Engineer: The target is ureidoglycolate hydrolase from Hyphomicrobiales.

Target sequence: MSLPPLASAALAPFATLVRAEGGKFTTIPAVLEPGDVPGQHAFAVLCPQPVDPQAISIGFLERHPHSTQTFVPLKVGRWLVLLAPTLADGAPDLANIRAFLAGPEDAVCIHRNVWHAGLTVLDRPAEVGMMMWRSAAGPAADGIVFELKTPIVLSV

Starting binder sequence: MNLYVDVDKVSENKFEVYIVLERRKVIFELSGYKSLEEVDEFVKQFPGYVKEDLGDGKWRYSN

Folding the sequences together gives this model.
């Protein structure tokens, strides 16, 4: 029923939790390295509409073999971090999905090639910063999608 | 949104680029830029951002 709170140890090795500490700027260095293919860093402000927290439905997972994907809440309430390990054949390990409830102070860097749900916000229309390496061949060259035959359904 | 991009020329072919999220106290440090033209191309992703020459090999892009 309730999702666990976001914690650095629980996210490893799939993602990294980043929070500002002591009023100082926190630099996110290693997760913003240039990708291993031609391209450039991309930053966008995403403005998703919220979904019903009592009826969250995830129809697909995605991974980016050549980029991390970092989300930084700018104006957001609660949001979902949902990750899955990769099976030997490359498919997401749906039996071992990890889902967490993130808050407005939680920045999360999803590591390269990790299966995850798309950005899902819960309480209000949101503004979320997103940073990743965008391949010169276009987004389809670094976007691998797994369509779920049965949606993952969550309630919070 | 209070986001700006700061740029420091470190050497002839090396520019350090910082995306500064003031409200969150987060800085994304970007590497691999060899000219200001490359930085200008990156900043095109931010609609309406204007470049300011701060002098001493520093620039700021903001809206």
């Amino acid at each position: 029923m309730s999702l666990p709170p976001l914690a650095s140890a629980a996210l490893a090795p799939f993602a990294t939790l980043v929070r500002a500490e002591g009023g100082k700027f926190t630099t996110i260095p290693a997760v913003l390295e240039p990708g291993d293919v031609p391209g450039q860093h991309a930053f966008a402000v995403l403005c998703p509409q919220p979904v019903d927290p009592q009826a969250i439905s995830i129809g697909f997972l995605e991974r980016h073999p050549h980029s991390t994907q970092t989300f930084v809440p700018l104006k957001v309430g609660r949001w979902l971090v949902l990750l899955a390990p990769t099976l030997a054949d490359g498919a997401p390990d749906l039996a071992n999905i990890r889902a967490f409830l993130a808050g407005p102070e939680d920045a999360v860097c999803i590591h390269r090639n990790v299966w995850h749900a798309g950005l899902t916000v819960l309480d209000r229309p949101a503004e979320v910063g997103m940073m990743m390496w965008r391949s010169a061949a276009g987004p389809a060259a670094d976007g691998i999608v797994f369509e779920l035959k049965t949606p993952i359904v969550l309630s919070v | 949104m209070n986001l700006y991009v700061d740029v420091d020329k470190v050497s002839e072919n090396k520019f350090e680029v910082y995306i500064v999220l003031e409200r969150r106290k987060v800085i994304f440090e970007l590497s691999g830029y060899k000219s200001l033209e490359e930085v200008d191309e990156f900043v095109k992703q931010f609609p309406g951002y204007v470049k300011e020459d701060l002098g001493d090999g520093k620039w700021r892009y903001s809206n």

Analyst: Every structure and binding effect here is computed rather than measured, so read each as a prediction.

Engineer: What does the binder mutation p.Lys25Arg do?

Analyst: It is predicted to be neutral, so the starting design remains the incumbent. The swap preserves a positive charge on the binder's third strand. Neither version can be placed reliably on the target, leaving no contacts to compare.

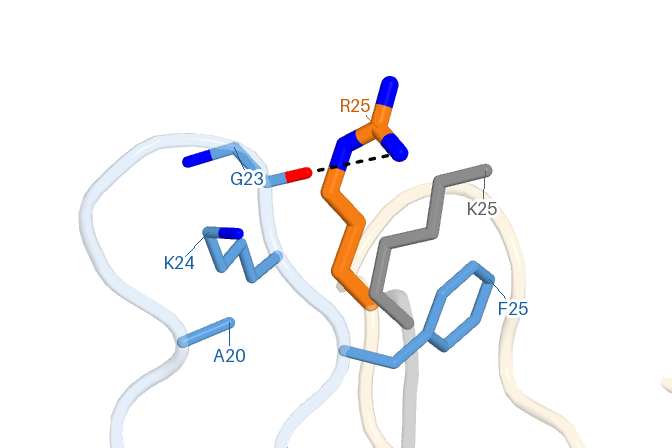
Binder mutation p.Lys25Arg, with the old side chain gray, the new one orange, and target Ala20, Gly23, Lys24 and Phe25 blue. Here and below, any dashes link polar atoms that lie close in one sampled model; some don't hold up in repeat predictions, and the text doesn't count them.

Engineer: What about p.Glu29Leu + p.Leu30Arg?

Analyst: Computed binding goes down, and the pair is dropped. On the third strand, an acid becomes hydrophobic while its hydrophobic neighbor becomes charged. The binding geometry stays uncertain, and neither mutation can be blamed alone.

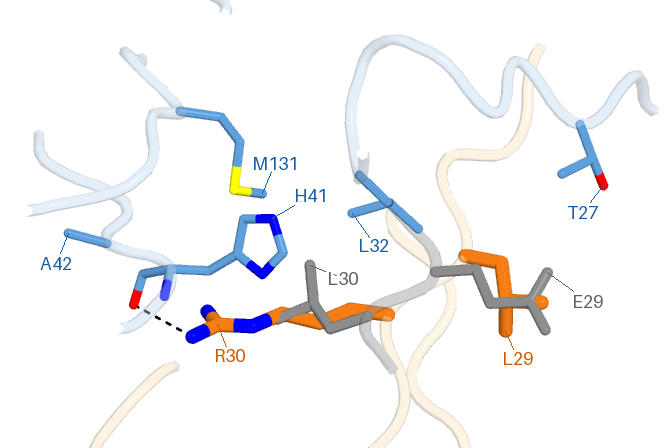
Binder p.Glu29Leu + p.Leu30Arg with target Thr27, Leu32, His41, Ala42 and Met131.

Engineer: And p.Phe28Arg, on the same strand?

Analyst: It underperforms the incumbent in silico. Trading an aromatic ring for a charge may remove a useful nonpolar surface, though there are no dependable contacts to confirm that.

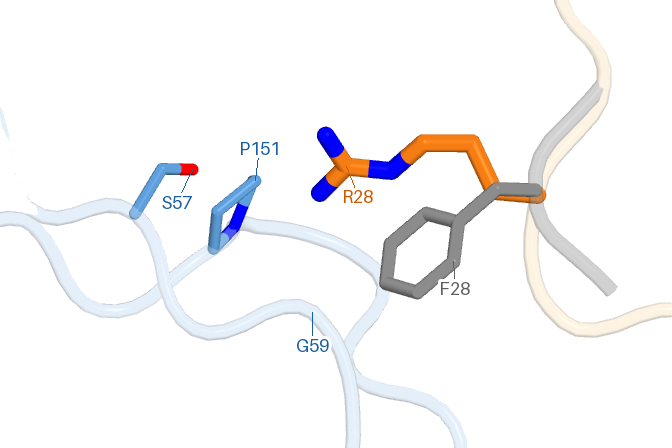
Binder p.Phe28Arg, with the old binder overlaid on the new pose, and target Ser57, Gly59 and Pro151.

Engineer: How does p.Leu30Asn + p.Glu41Gln fare?

Analyst: The pair is predicted to be deleterious. The strand leucine becomes polar, and the binder's helix loses a negative charge. Both losing pairs remove binder Leu30, which suggests it matters, but neither isolates it or gives a trustworthy pose.

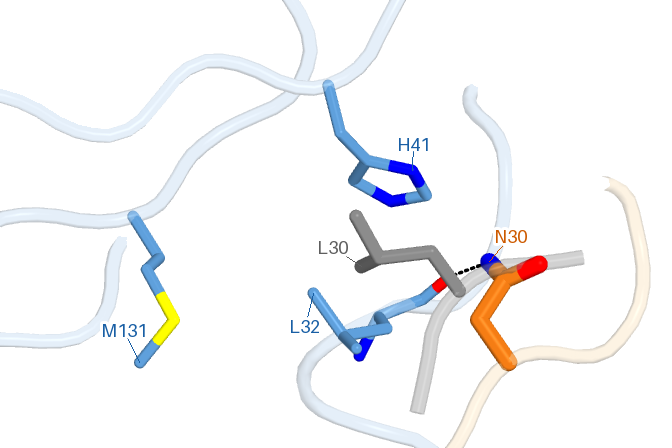
Binder p.Leu30Asn with target Leu32, His41 and Met131.

Engineer: What happens with p.Glu22Ala + p.Arg23Lys?

Analyst: Computed binding is about the same, and the incumbent stays. In this binder loop, Ala22 only grazes target Phe25, and Lys23 finds no consistent partner. The original residues have no reliable contacts for comparison.

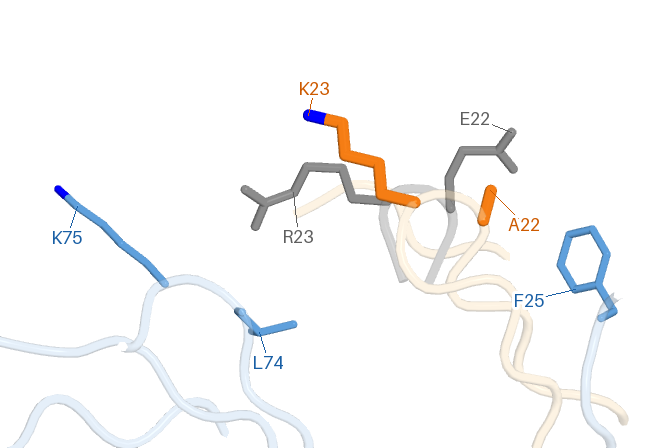
Binder p.Glu22Ala + p.Arg23Lys with target Phe25, Leu74 and Lys75.

Engineer: And p.Arg23Gln alone?

Analyst: That is predicted to be neutral and is not kept. Glutamine removes the loop residue's charge while still offering hydrogen bonds, and the binder's placement remains unresolved.

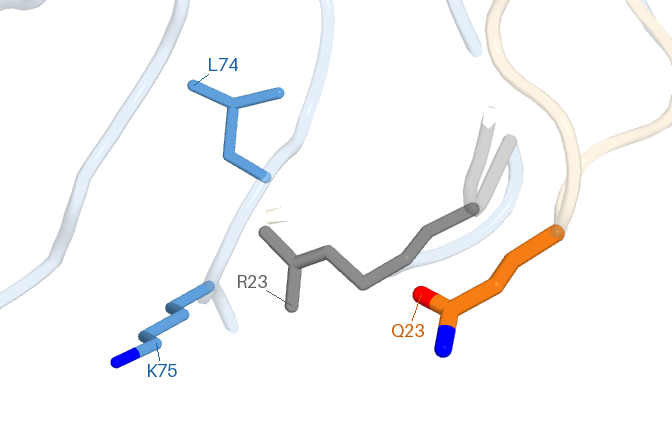
Binder p.Arg23Gln with target Leu74 and Lys75.

Engineer: What comes of p.Arg24Glu + p.Leu30Lys?

Analyst: This variant underperforms in silico. It reverses a loop charge and puts a charged side chain in place of binder Leu30. Losing the leucine may again be the cost, but without a settled pose or separate mutations, the cause stays open.

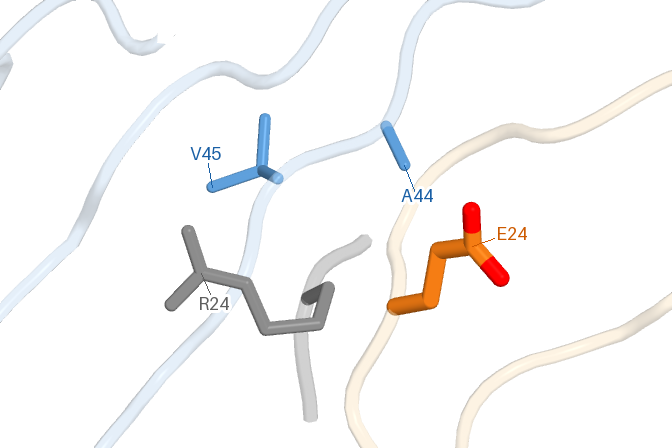
Binder p.Arg24Glu, with the old binder overlaid on the new pose, and target Ala44 and Val45.

Engineer: What about p.Val26Leu?

Analyst: Computed binding goes up, and this becomes the incumbent. Where the valine version has no clear placement, the binder now adopts a defined pose, with Leu26 on its third strand resting against target Ala20. Leucine's extra reach plausibly lets it meet a nonpolar surface that valine cannot.

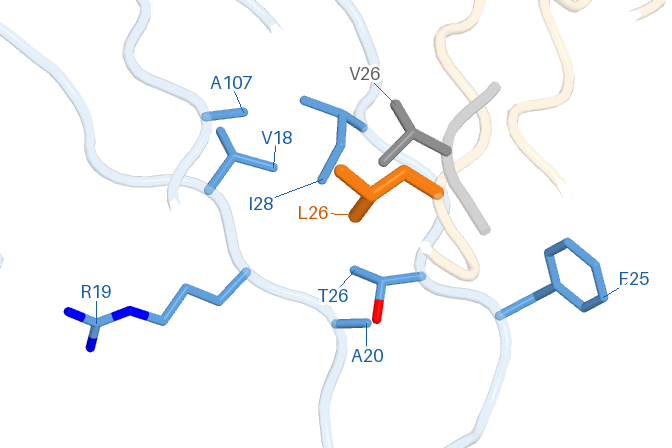
Binder p.Val26Leu with target Val18, Arg19, Ala20, Phe25, Thr26, Ile28 and Ala107.

Engineer: With that leucine carried forward, what does p.Lys25Tyr do?

Analyst: It is predicted to be neutral, so lysine stays. Both residues lie against target Phe25 and form a backbone-to-backbone hydrogen bond with target Thr26. Tyrosine adds packing with target Gly23 and Lys24, while hydrogen bonding to target His41 shifts from binder Tyr33 to the backbone of binder Ser31. The backbone pairing may matter more here than the side chain.

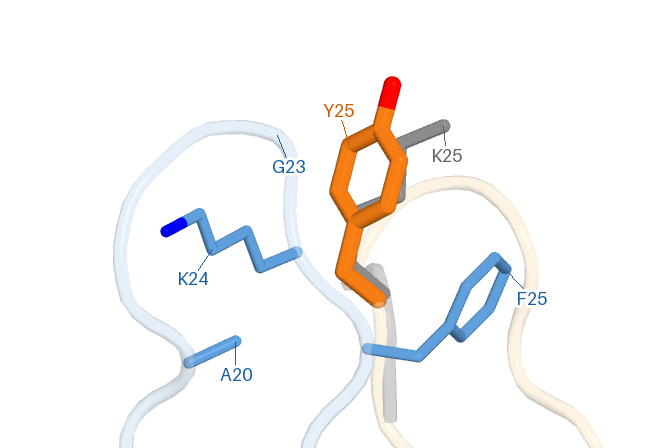
Binder p.Lys25Tyr with target Ala20, Gly23, Lys24 and Phe25.

Engineer: How does the trial of p.Gly32Thr turn out?

Analyst: It roughly matches the incumbent in silico and is set aside. The loop glycine just brushes target Pro34, and threonine just brushes target Gln40. Elsewhere, binder Ile19 and Arg24 gain packing, but Arg24 loses its hydrogen bond to target Leu74, and binder Tyr33 loses contact with target His41. These shifts may offset one another.

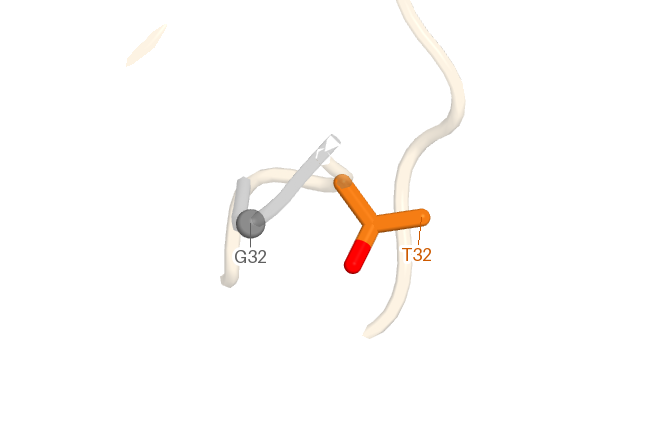
Binder p.Gly32Thr, with the old binder overlaid on the new pose and no target residue near enough to draw.

Engineer: And p.Lys25Gln + p.Leu30Tyr?

Analyst: Computed binding goes down. In the incumbent, binder Lys25 pairs with the target backbone, and binder Leu30 sits against target Leu32 and His41. With both replaced, the pose is no longer reliable. Since position 25 tolerates other residues, a poor fit of the bulky tyrosine seems likelier, though this trial cannot separate them.

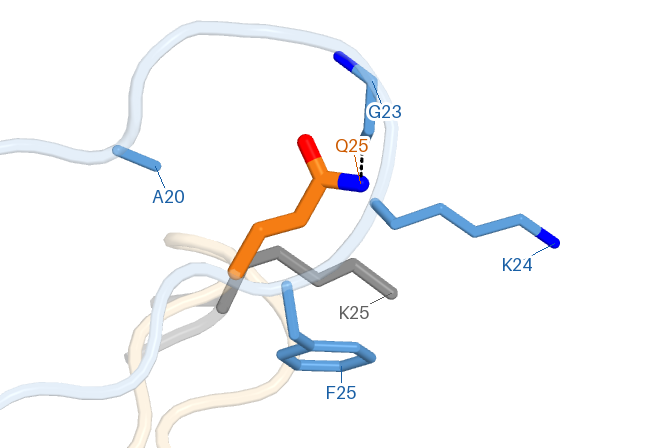
Binder p.Lys25Gln with target Ala20, Gly23, Lys24 and Phe25.

Engineer: What is the effect of p.Ile27Val?

Analyst: Computed binding holds about level, and the incumbent stands. The shorter side chain loses target Thr27 but still meets target Phe25, and the backbone hydrogen bonds to target Thr26 and Ile28 persist. Both residues suit a strand, which may explain the tolerance.

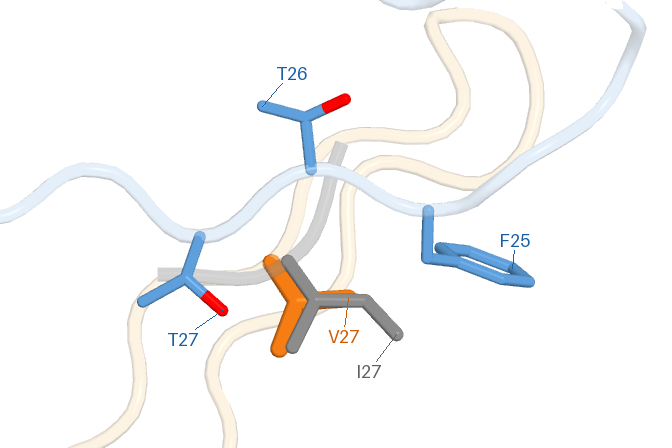
Binder p.Ile27Val with target Phe25, Thr26 and Thr27.

Engineer: What about p.Arg24Ile + p.Ile27Arg?

Analyst: The pair outperforms the incumbent by a wide margin in silico, and both mutations are carried forward. Binder Arg24 hydrogen bonds to the backbone of target Pro73, Leu74 and Pro104, whereas Ile24 nestles against target Pro73 and Glu105. Binder Arg27 keeps the isoleucine's backbone pairing and its contacts with target Phe25 and Thr27, presumably through its long hydrocarbon stem.

Elsewhere, binder Arg23 gains a hydrogen bond to the backbone of target Pro73, while binder Tyr18 and Ile19 meet target Thr27 and Phe43, respectively. The loop may benefit from adding nonpolar packing while a neighboring arginine takes over the polar role, but neither mutation can be credited alone.

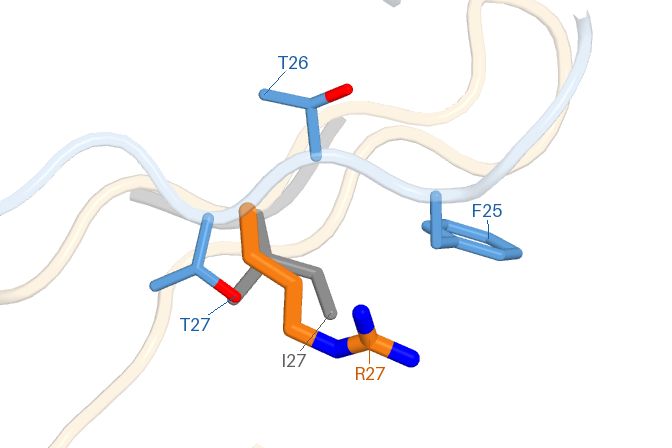
Binder p.Ile27Arg with target Phe25, Thr26 and Thr27.

Engineer: How does p.Leu30Val compare with that design?

Analyst: It is predicted to be deleterious, so leucine stays. Valine touches the same target residues, Leu32 and His41. Binder Tyr33 loses its hydrogen bond to target His41, yet binder Phe28 gains packing on target Ala107, and binder Glu29 gains hydrogen bonds to target Ala30 and Leu32. The contacts do not clearly explain the decline; leucine's length and shape may simply fit better.

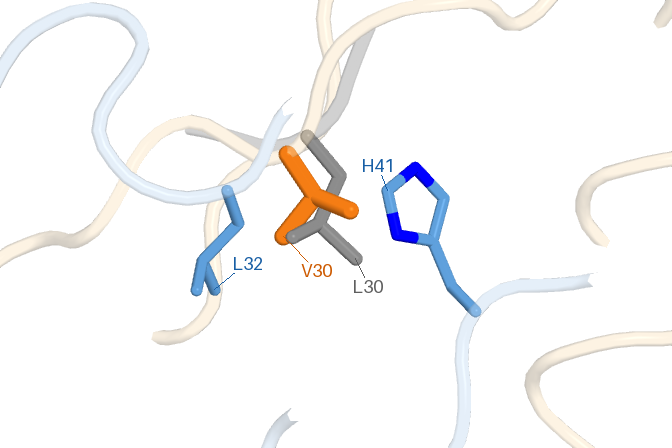
Binder p.Leu30Val with target Leu32 and His41.

Engineer: And the same substitution on the second strand, p.Leu21Val?

Analyst: This one is predicted to be beneficial and gives the new incumbent. Leucine contacts target Val72, while valine contacts both Val72 and Leu74. Binder Leu3 also reaches target Leu74, although binder Phe28 loses target Val18. A smaller, strand-favoring side chain may let the binder settle closer to this hydrophobic patch.

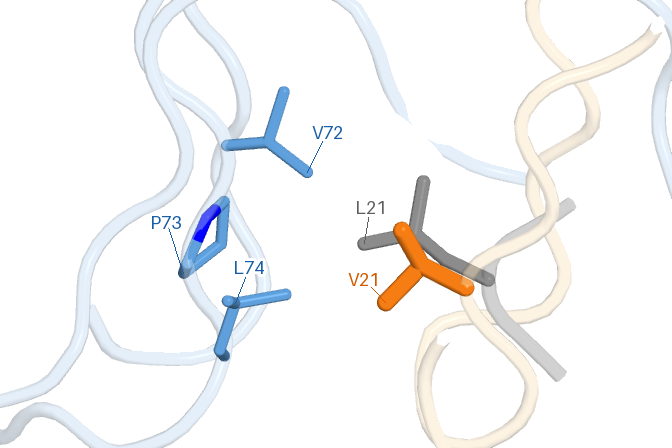
Binder p.Leu21Val with target Val72, Pro73 and Leu74.

Engineer: What does p.Glu29Gln do?

Analyst: Computed binding is essentially unchanged, and glutamate stays. Either residue pairs through its backbone with target Ile28, so the side chain's charge appears to matter little.

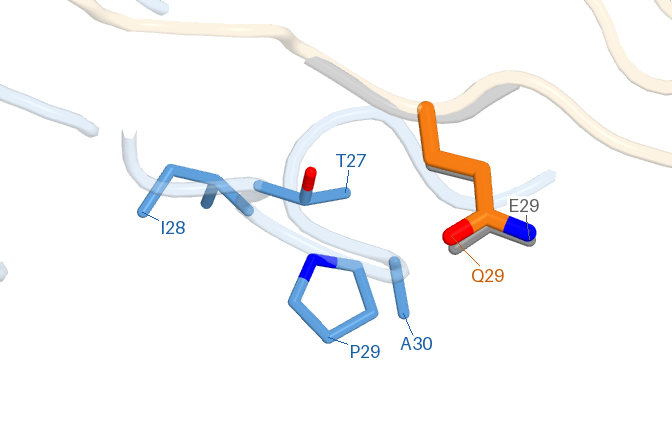
Binder p.Glu29Gln with target Thr27, Ile28, Pro29 and Ala30.

Engineer: Which design ranks highest overall?

Analyst: The one carrying p.Leu21Val + p.Arg24Ile + p.Val26Leu + p.Ile27Arg. It far outperforms the starting design in silico, and its interface is predicted with confidence.

Its sequence: MNLYVDVDKVSENKFEVYIVVERIKLRFELSGYKSLEEVDEFVKQFPGYVKEDLGDGKWRYSN

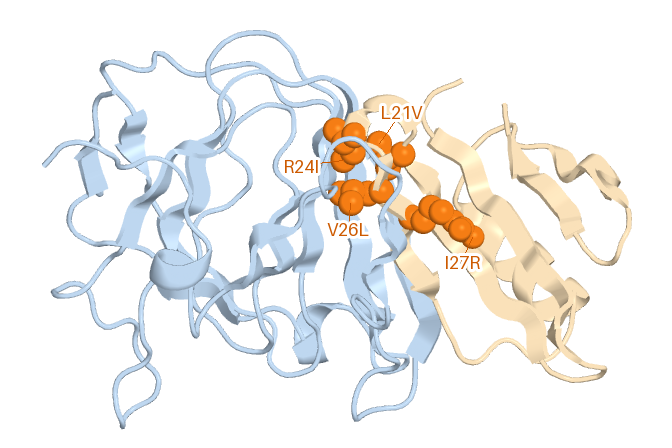
The whole final complex, with the target pale blue, the binder pale orange, and side chains that differ from the start as orange spheres.

Engineer: So what does this target want from a binder?

Analyst: The predictions favor a strand that pairs with the target's own. Binder positions 25, 27 and 29 form backbone hydrogen bonds with target Thr26 and Ile28, and each accepts some side-chain variation. The positions alternating with them carry hydrophobic packing. Binder Leu26 covers target Val18, Arg19, Ala20 and Ile28; binder Phe28 meets target Ile28, Val31, Val72 and Met131; and binder Leu30 rests on target Leu32 and His41.

Beside that strand, the models favor a compact valine at binder position 21, against target Val72 and Leu74. They also favor a nonpolar Ile24 together with Arg27, in a design where binder Arg23 hydrogen bonds to the backbone of target Pro73, Leu74 and Pro104. Binder Leu3, Ile19, Phe42 and Phe46 gather around target Phe43, and binder Tyr33 and Gln45 hydrogen bond to target His41, though no trial varies those positions.

The predictions argue against replacing binder Phe28 with arginine, or shortening binder Leu26 or Leu30 to valine. Charged, polar and aromatic replacements for Leu30 also look unfavorable, although each comes with a second mutation. Hydrophobic side chains need to be sized to their sites: computed binding prefers leucine at binder positions 26 and 30, and valine at 21.